# Reshaping a minibinder against a tail protein

A lysine projects from one helix of the tail protein, with small alanines around it, so that a positive charge stands over a shallow nonpolar surface. The starting design, an 89-residue minibinder, lay against this helix and the loops nearby.

Target sequence: MHYEMALKCKAAVAKFAAENGLRVAGDNVDFIPPRGGETYLKASYVEADSRSVDLSRKCRVYLAMVQIDVIFKPGIGTDRARLIAQNVAKYFPEGKILGDDKINLYVSEWAEVHGVQKAQTGWFFPVRFTVRCEQMEASGYALT

Starting binder: SSDLSPEERREVKRLQEVAKEAARKARSPREFLRYLRENYPKEGVEFLKRLGFMSERSVGGLDSAIKNPPPSLIEVIKEKIEDAKKEQQ

Here is the predicted structure of the unmutated complex.
């Protein structure tokens, strides 16, 4: 389930980026940060333990944290990157549907912009939210 | 709410328009990518590079993505096709 959840989250981030003219750092592909100081996005997905939520064990809940880093070049100020981070957070409000007919996936805790941080890749604003998937366990292999 | 130069804004707008056109024409992610290969090959490559689905160093076209599309790219394209259907009604 976490594989499918991560795919949906990654697609949502890419859709936001396309609509807003932003570059996204790809997983396992060569990415060369923009030399002109262009702000870009990087998404991370952190799994949490799954659990059954009813006494018959017919429903499993999968939780994950999604972090979207709004990465920018030092020395150009933070106002533009903070605005982009705010817009990322607005794109992932509590209750936003990220799933489809096959996967009941949604934002379970709204996105928050956290304070600016420094890493090897540059300065960034982390935007974090939680996603929840509810899966009925009538026959666990029927959903593949 | 972009921090892009005027030139970059024009390129982004062009890519967005090309993606919308392909989404209106296609019934599937592979049709979307084939449409880009046939009609907008340079823009199609840039679309994939900007979203992290193709290496910035790649000199190839869209054939690899058509043959073996990354699963998350498939999901993005499906959503764009659905959005285009809603706009046409």
């Amino acid at each position: 389930m976490h594989y499918e959840m991560a795919l949906k989250c990654k697609a949502a981030v890419a859709k936001f980026a396309a609509e807003n003219g932003l570059r996204v750092a790809g997983d396992n592909v060569d990415f060369i940060p923009p030399r002109g100081g262009e702000t870009y996005l990087k998404a991370s997905y952190v799994e949490a333990d799954s659990r059954s939520v009813d006494l018959s064990r017919k429903c499993r809940v999968y939780l994950a944290m999604v972090q979207i880093d709004v990465i920018f070049k030092p020395g150009i100020g933070t106002d533009r990157a903070r605005l982009i981070a705010q817009n990322v957070a607005k794109y992932f409000p509590e209750g936003k549907i990220l799933g489809d007919d096959k996967i009941n996936l949604y934002v379970s805790e709204w996105a928050e912009v956290h304070g600016v941080q420094k890493a090897q890749t540059g300065w960034f604003f982390p935007v974090r939210f939680t996603v929840r998937c509810e899966q009925m366990e009538a026959s666990g292999y029927a959903l593949t | 709410s972009s921090d892009l130069s005027p030139e970059e804004r024009r390129e982004v707008k062009r890519l967005q328009e090309v993606a919308k056109e392909a989404a209106r024409k296609a019934r599937s992610p592979r049709e979307f990518l084939r449409y880009l290969r046939e009609n907008y090959p340079k823009e199609g490559v840039e679309f994939l590079k900007r979203l992290g689905f193709m290496s910035e160093r790649s000199v190839g076209g869209l054939d690899s993505a058509i043959k073996n599309p990354p699963p998350s790219l498939i999901e993005v394209i499906k959503e764009k096709i659905e959005d285009a259907k809603k706009e046409q009604q």

All structures and outcomes here were computed from models of the interface, not measured. Each mutant carried a single swap and was compared with the incumbent, the best design up to that point.

## Binder helix 5 and the target's K15

Predicted binding deteriorated sharply after E79R. The binder's E79 had rested against the target's K15 and formed a salt bridge with it, whereas the mutant could not be placed reliably on the target. A positive side chain facing K15 was a plausible cause.

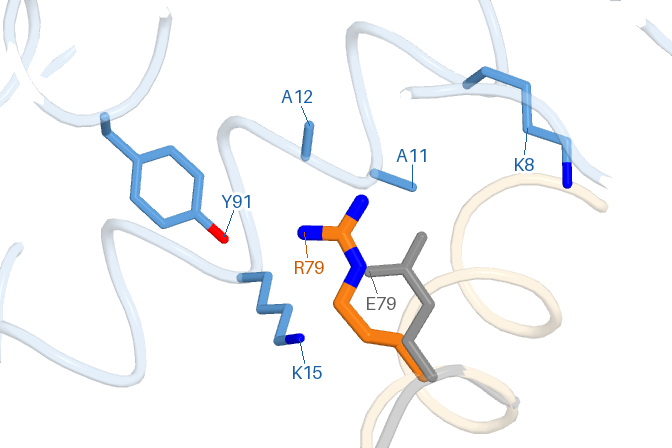
E79R overlaid on the earlier pose near target K8, A11, A12, K15 and Y91, with the old side chain gray, the new one orange and target residues blue. Dashes in these pictures mark polar contacts in a single prediction; some don't hold up in repeat predictions, and the text doesn't count them.

The E79Q mutant showed essentially unchanged predicted binding. Glutamine gave up the salt bridge but still lay against K15, suggesting that the charge pair added little. Exposed salt bridges often do, because water solvates the separated charges well.

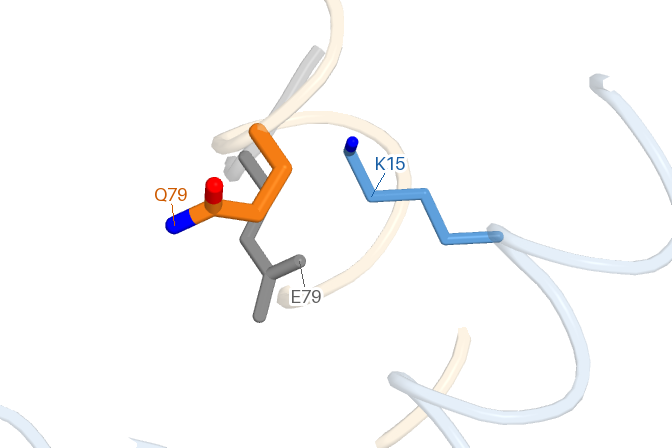
E79Q beside the target's K15.

K80V was predicted to give a better binder and became the incumbent. The binder's K80 had only grazed the target's A18, valine made no lasting contact, and the salt bridge from E79 to K15 disappeared. The contacts did not explain the gain, though removing a positive charge near a lysine-rich helix may have helped.

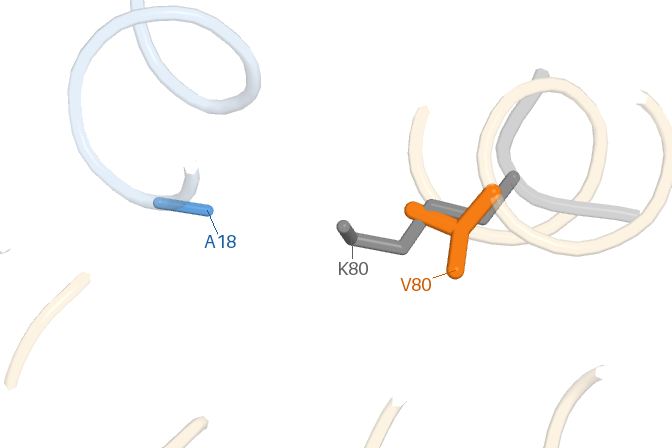
K80V near the target's A18.

## The target's backbone and the rim

The Q16D mutant was expected to associate less readily than the incumbent. Q16, in binder helix 1, had hydrogen-bonded to the backbone of the target's A18 and E19, but aspartate kept no stable contact. Shorter and lacking an amide donor, it was presumably unable to engage the carbonyls at the end of the target helix.

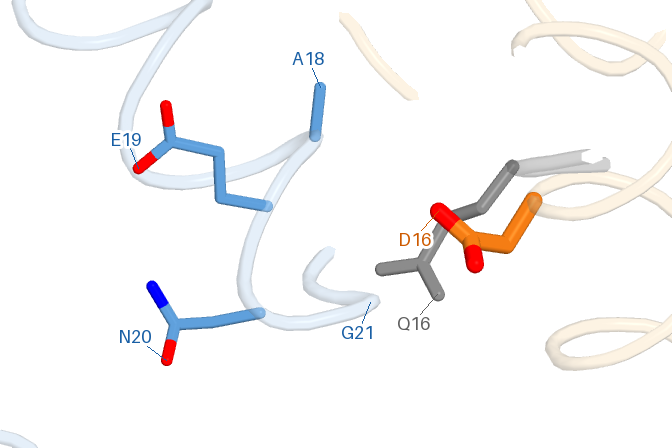
Q16D opposite target A18, E19, N20 and G21.

Once G52Q was made, the modelled interaction was severely undermined. G52, in a binder loop, had shared a backbone hydrogen bond with the target's V24, and the mutant had no dependable bound arrangement. Such a close approach of backbones may have left little room for glutamine.

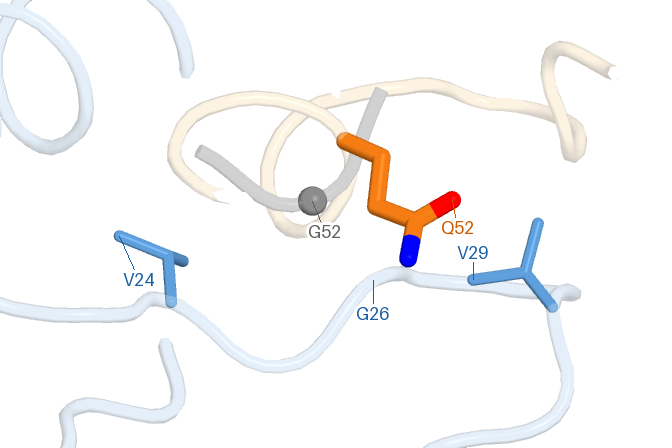
G52Q superimposed on the earlier pose, with target V24, G26 and V29.

G52N was predicted to be affinity-neutral. Asparagine traded the backbone hydrogen bond for contact with the target's V24 and A25, while the binder's R57 lost touch with the target's I32. Glycine was therefore not indispensable. Asparagine is compact and tolerates backbone angles usually reserved for glycine, either of which could explain its acceptance.

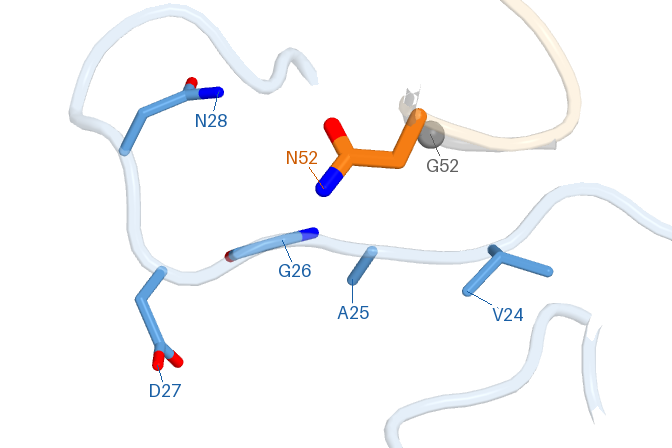
G52N beside target V24, A25, G26, D27 and N28.

Computed binding remained comparable after D3E. Near the binder's N-terminus, D3 had leaned on the target's R80 and formed a salt bridge with it. The longer glutamate merely brushed R80, so this peripheral pairing seemed to matter little.

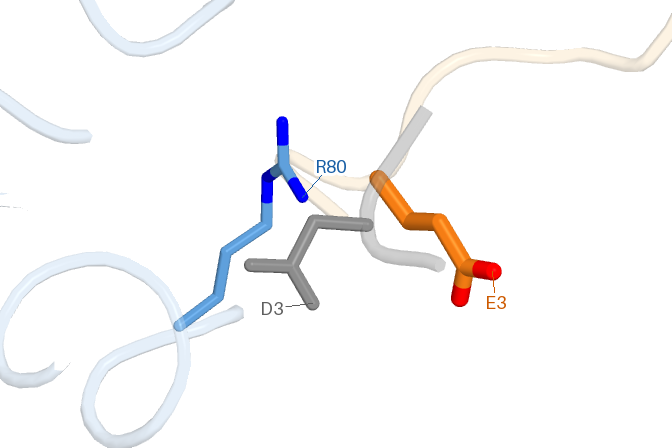
D3E near the target's R80, with the old binder overlaid on the new pose.

## Around K15 and R80

The E79L mutant showed improved predicted binding and took over as the incumbent, carrying K80V with it. In the K80V background, E79 had touched K15 without a salt bridge, and leucine reached both K15 and the target's A11. The binder's V76 also gained contact with target A14 and K15, and its E75 with target K8. Lysine has a long hydrocarbon stem beneath its charge, and covering that stem and the adjacent alanine probably let the helices fit more closely.

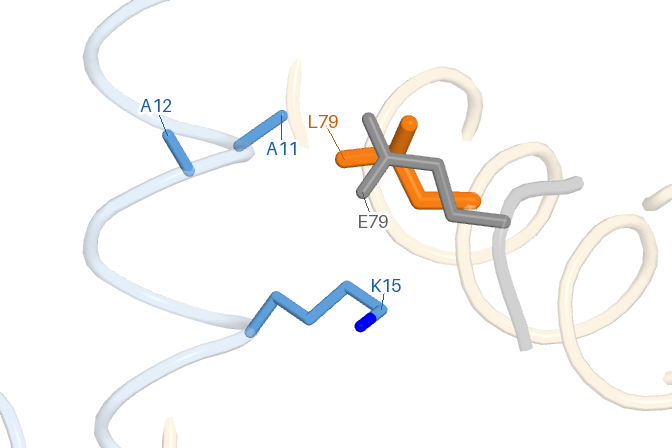
E79L with target A11, A12 and K15.

D3E, tried again on this incumbent, was once more a neutral change by prediction. Glutamate now lay against the target's R80, but again without aspartate's salt bridge.

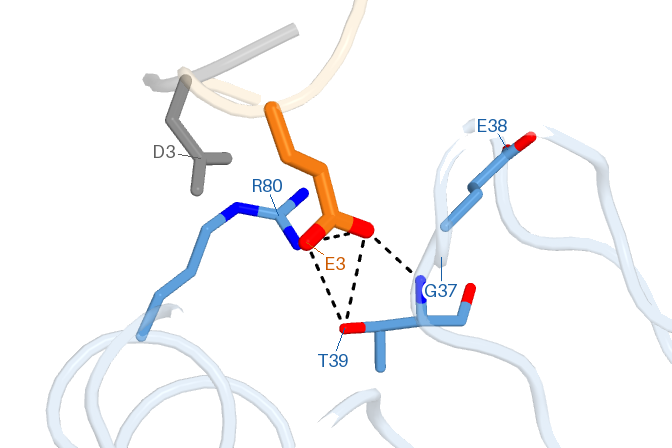
D3E near target G37, E38, T39 and R80, with the old binder superimposed on the new pose.

The D83T mutant was expected to associate about as readily as the incumbent. D83, in binder helix 5, had formed a salt bridge with K15 while sitting near the target's similarly charged E19. Threonine hydrogen-bonded to K15 instead, perhaps offsetting a weaker attraction by relieving that repulsion.

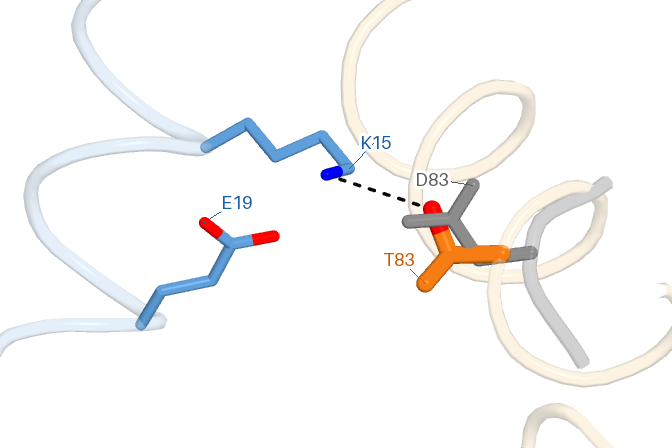
D83T with target K15 and E19.

With L79M in place, the modelled interaction was preserved. Methionine covered the target's A11 and K15 just as leucine had, consistent with a preference for nonpolar bulk rather than one exact shape. Leucine stayed.

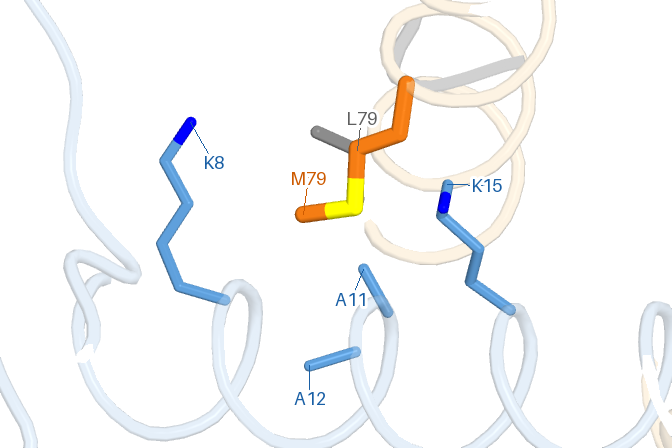
L79M among target K8, A11, A12 and K15.

## The loop beside the target's V24

G52I was predicted to be strongly affinity-reducing. In place of glycine's backbone hydrogen bond to V24, the model offered no trustworthy complex at all. Isoleucine branches next to the backbone and restricts its angles. Taken with glutamine and asparagine, it suggested a position that accepted only compact, conformationally accommodating residues.

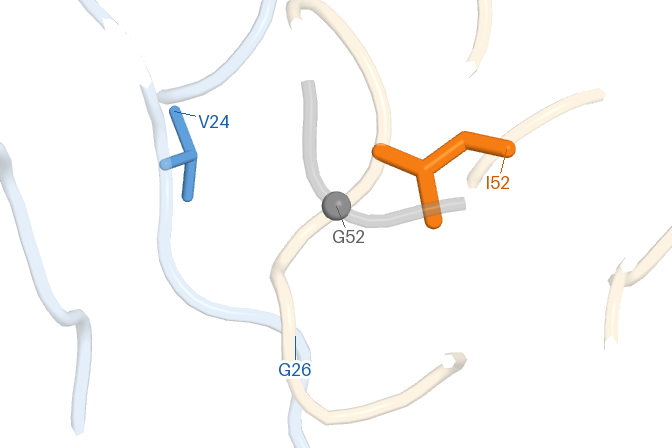
G52I overlaid on the earlier pose, beside target V24 and G26.

## Along the face of the target helix

Predicted binding stayed comparable after E75F. In binder helix 5, E75 had touched the target's K8 and formed a salt bridge with it, while phenylalanine lay across L7 and K8. The binder's S72 gained a hydrogen bond to the backbone of L7, but its L79 lost contact with A11. Gains and losses apparently cancelled.

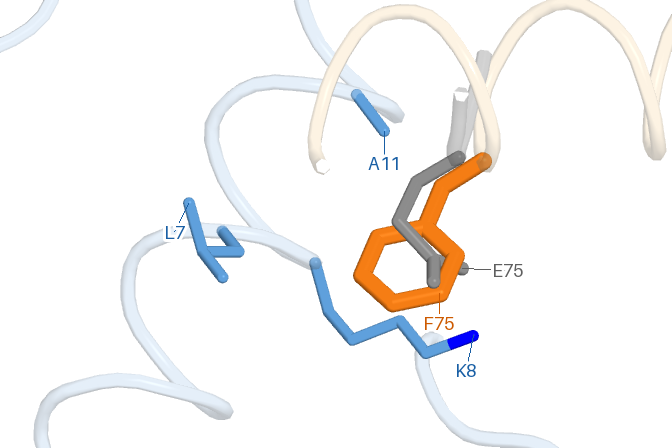
E75F with target L7, K8 and A11.

The V76I mutant showed reduced predicted binding. Isoleucine met the same target residues as valine, A11, A14 and K15, but the binder's F53 lost contact with A14. The extra methyl group may have disturbed the neighbouring fit without reaching any new surface.

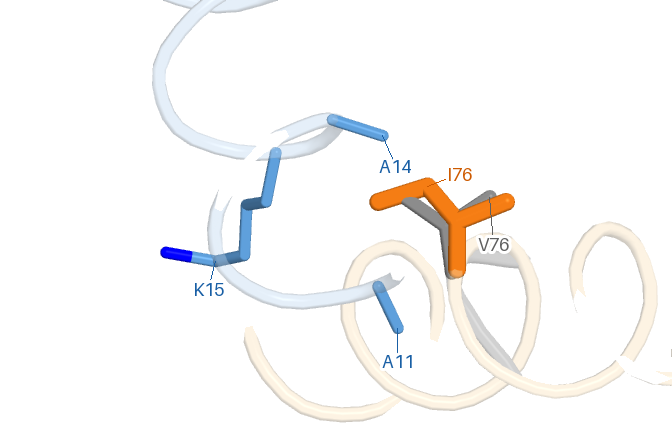
V76I opposite target A11, A14 and K15.

V76F was predicted to make a better binder and became the incumbent, adding to K80V and E79L. Phenylalanine retained A11, A14 and K15 and extended to the target's A18, which the binder's F47 now contacted as well. A flat ring probably suited the shallow surface left by the alanines. Given the isoleucine result, shape and reach seemed more important than simply adding carbon.

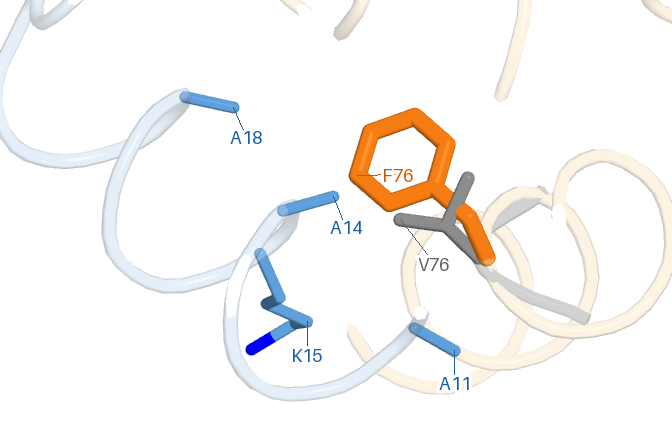
V76F opposite target A11, A14, K15 and A18.

## The end of the target helix and the loop beyond

The L51R mutant was expected to associate less readily than the incumbent. L51, in binder helix 3, had nestled against the target's A17 and A18. Arginine kept those contacts and added hydrogen bonds to the backbone of target A17 and L22. These may not have repaid the cost of stripping water from a charged group in a nonpolar spot.

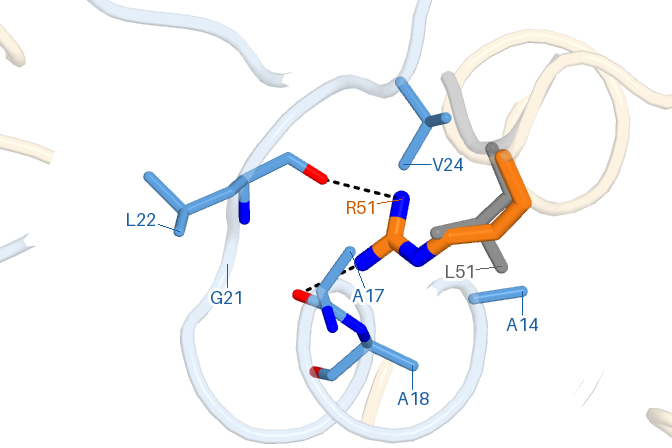
L51R among target A14, A17, A18, G21, L22 and V24.

Once E56A was made, the modelled interaction held at about the incumbent's level. E56, in a binder loop, had formed a salt bridge with the target's R23 and touched its I32. Alanine maintained neither, and the binder's R57 also lost its contact and salt bridge with the target's D30. These pairings appeared dispensable, though the swap brought no advantage and was not kept.

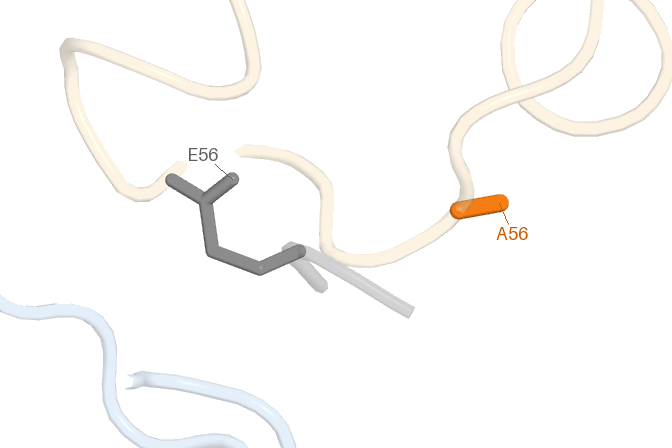
E56A with the old binder overlaid on the new pose and no target residue close enough to draw.

## What this target wants from a binder

The best design combined K80V+E79L+V76F. It was predicted to bind far better than the starting design, with a confidently modelled interface.

Final binder: SSDLSPEERREVKRLQEVAKEAARKARSPREFLRYLRENYPKEGVEFLKRLGFMSERSVGGLDSAIKNPPPSLIEFIKLVIEDAKKEQQ

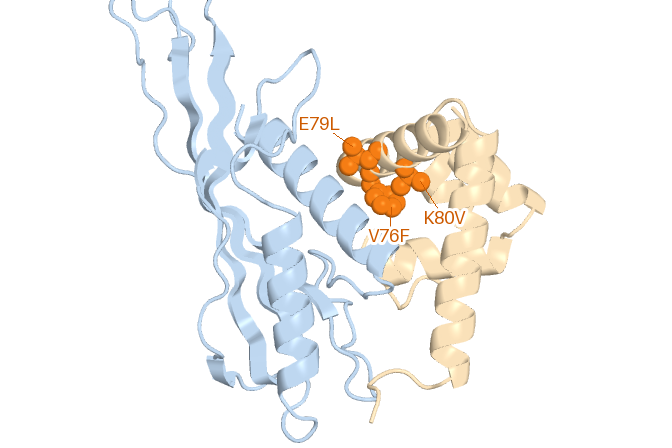
The final complex, with the target pale blue, the binder pale orange and the side chains that differ from the start as orange spheres.

The predictions favored nonpolar coverage of the target's A11, A14, A17, A18 and the stem of K15. On the binder, that meant phenylalanine at 76, leucine or methionine at 79, and leucine at 51, with F47 and F53 alongside. Valine was preferred to lysine at 80, for reasons the contacts left open. At the edge of this patch, the models favored glutamine at 16 for hydrogen bonding to the target's backbone, and glycine or asparagine at 52.

Salt bridges from binder positions 3, 56, 75 and 83 could each be given up with little predicted effect. The swaps to avoid, by these predictions, were arginine at 51 or 79, aspartate at 16, glutamine or isoleucine at 52, and isoleucine at 76.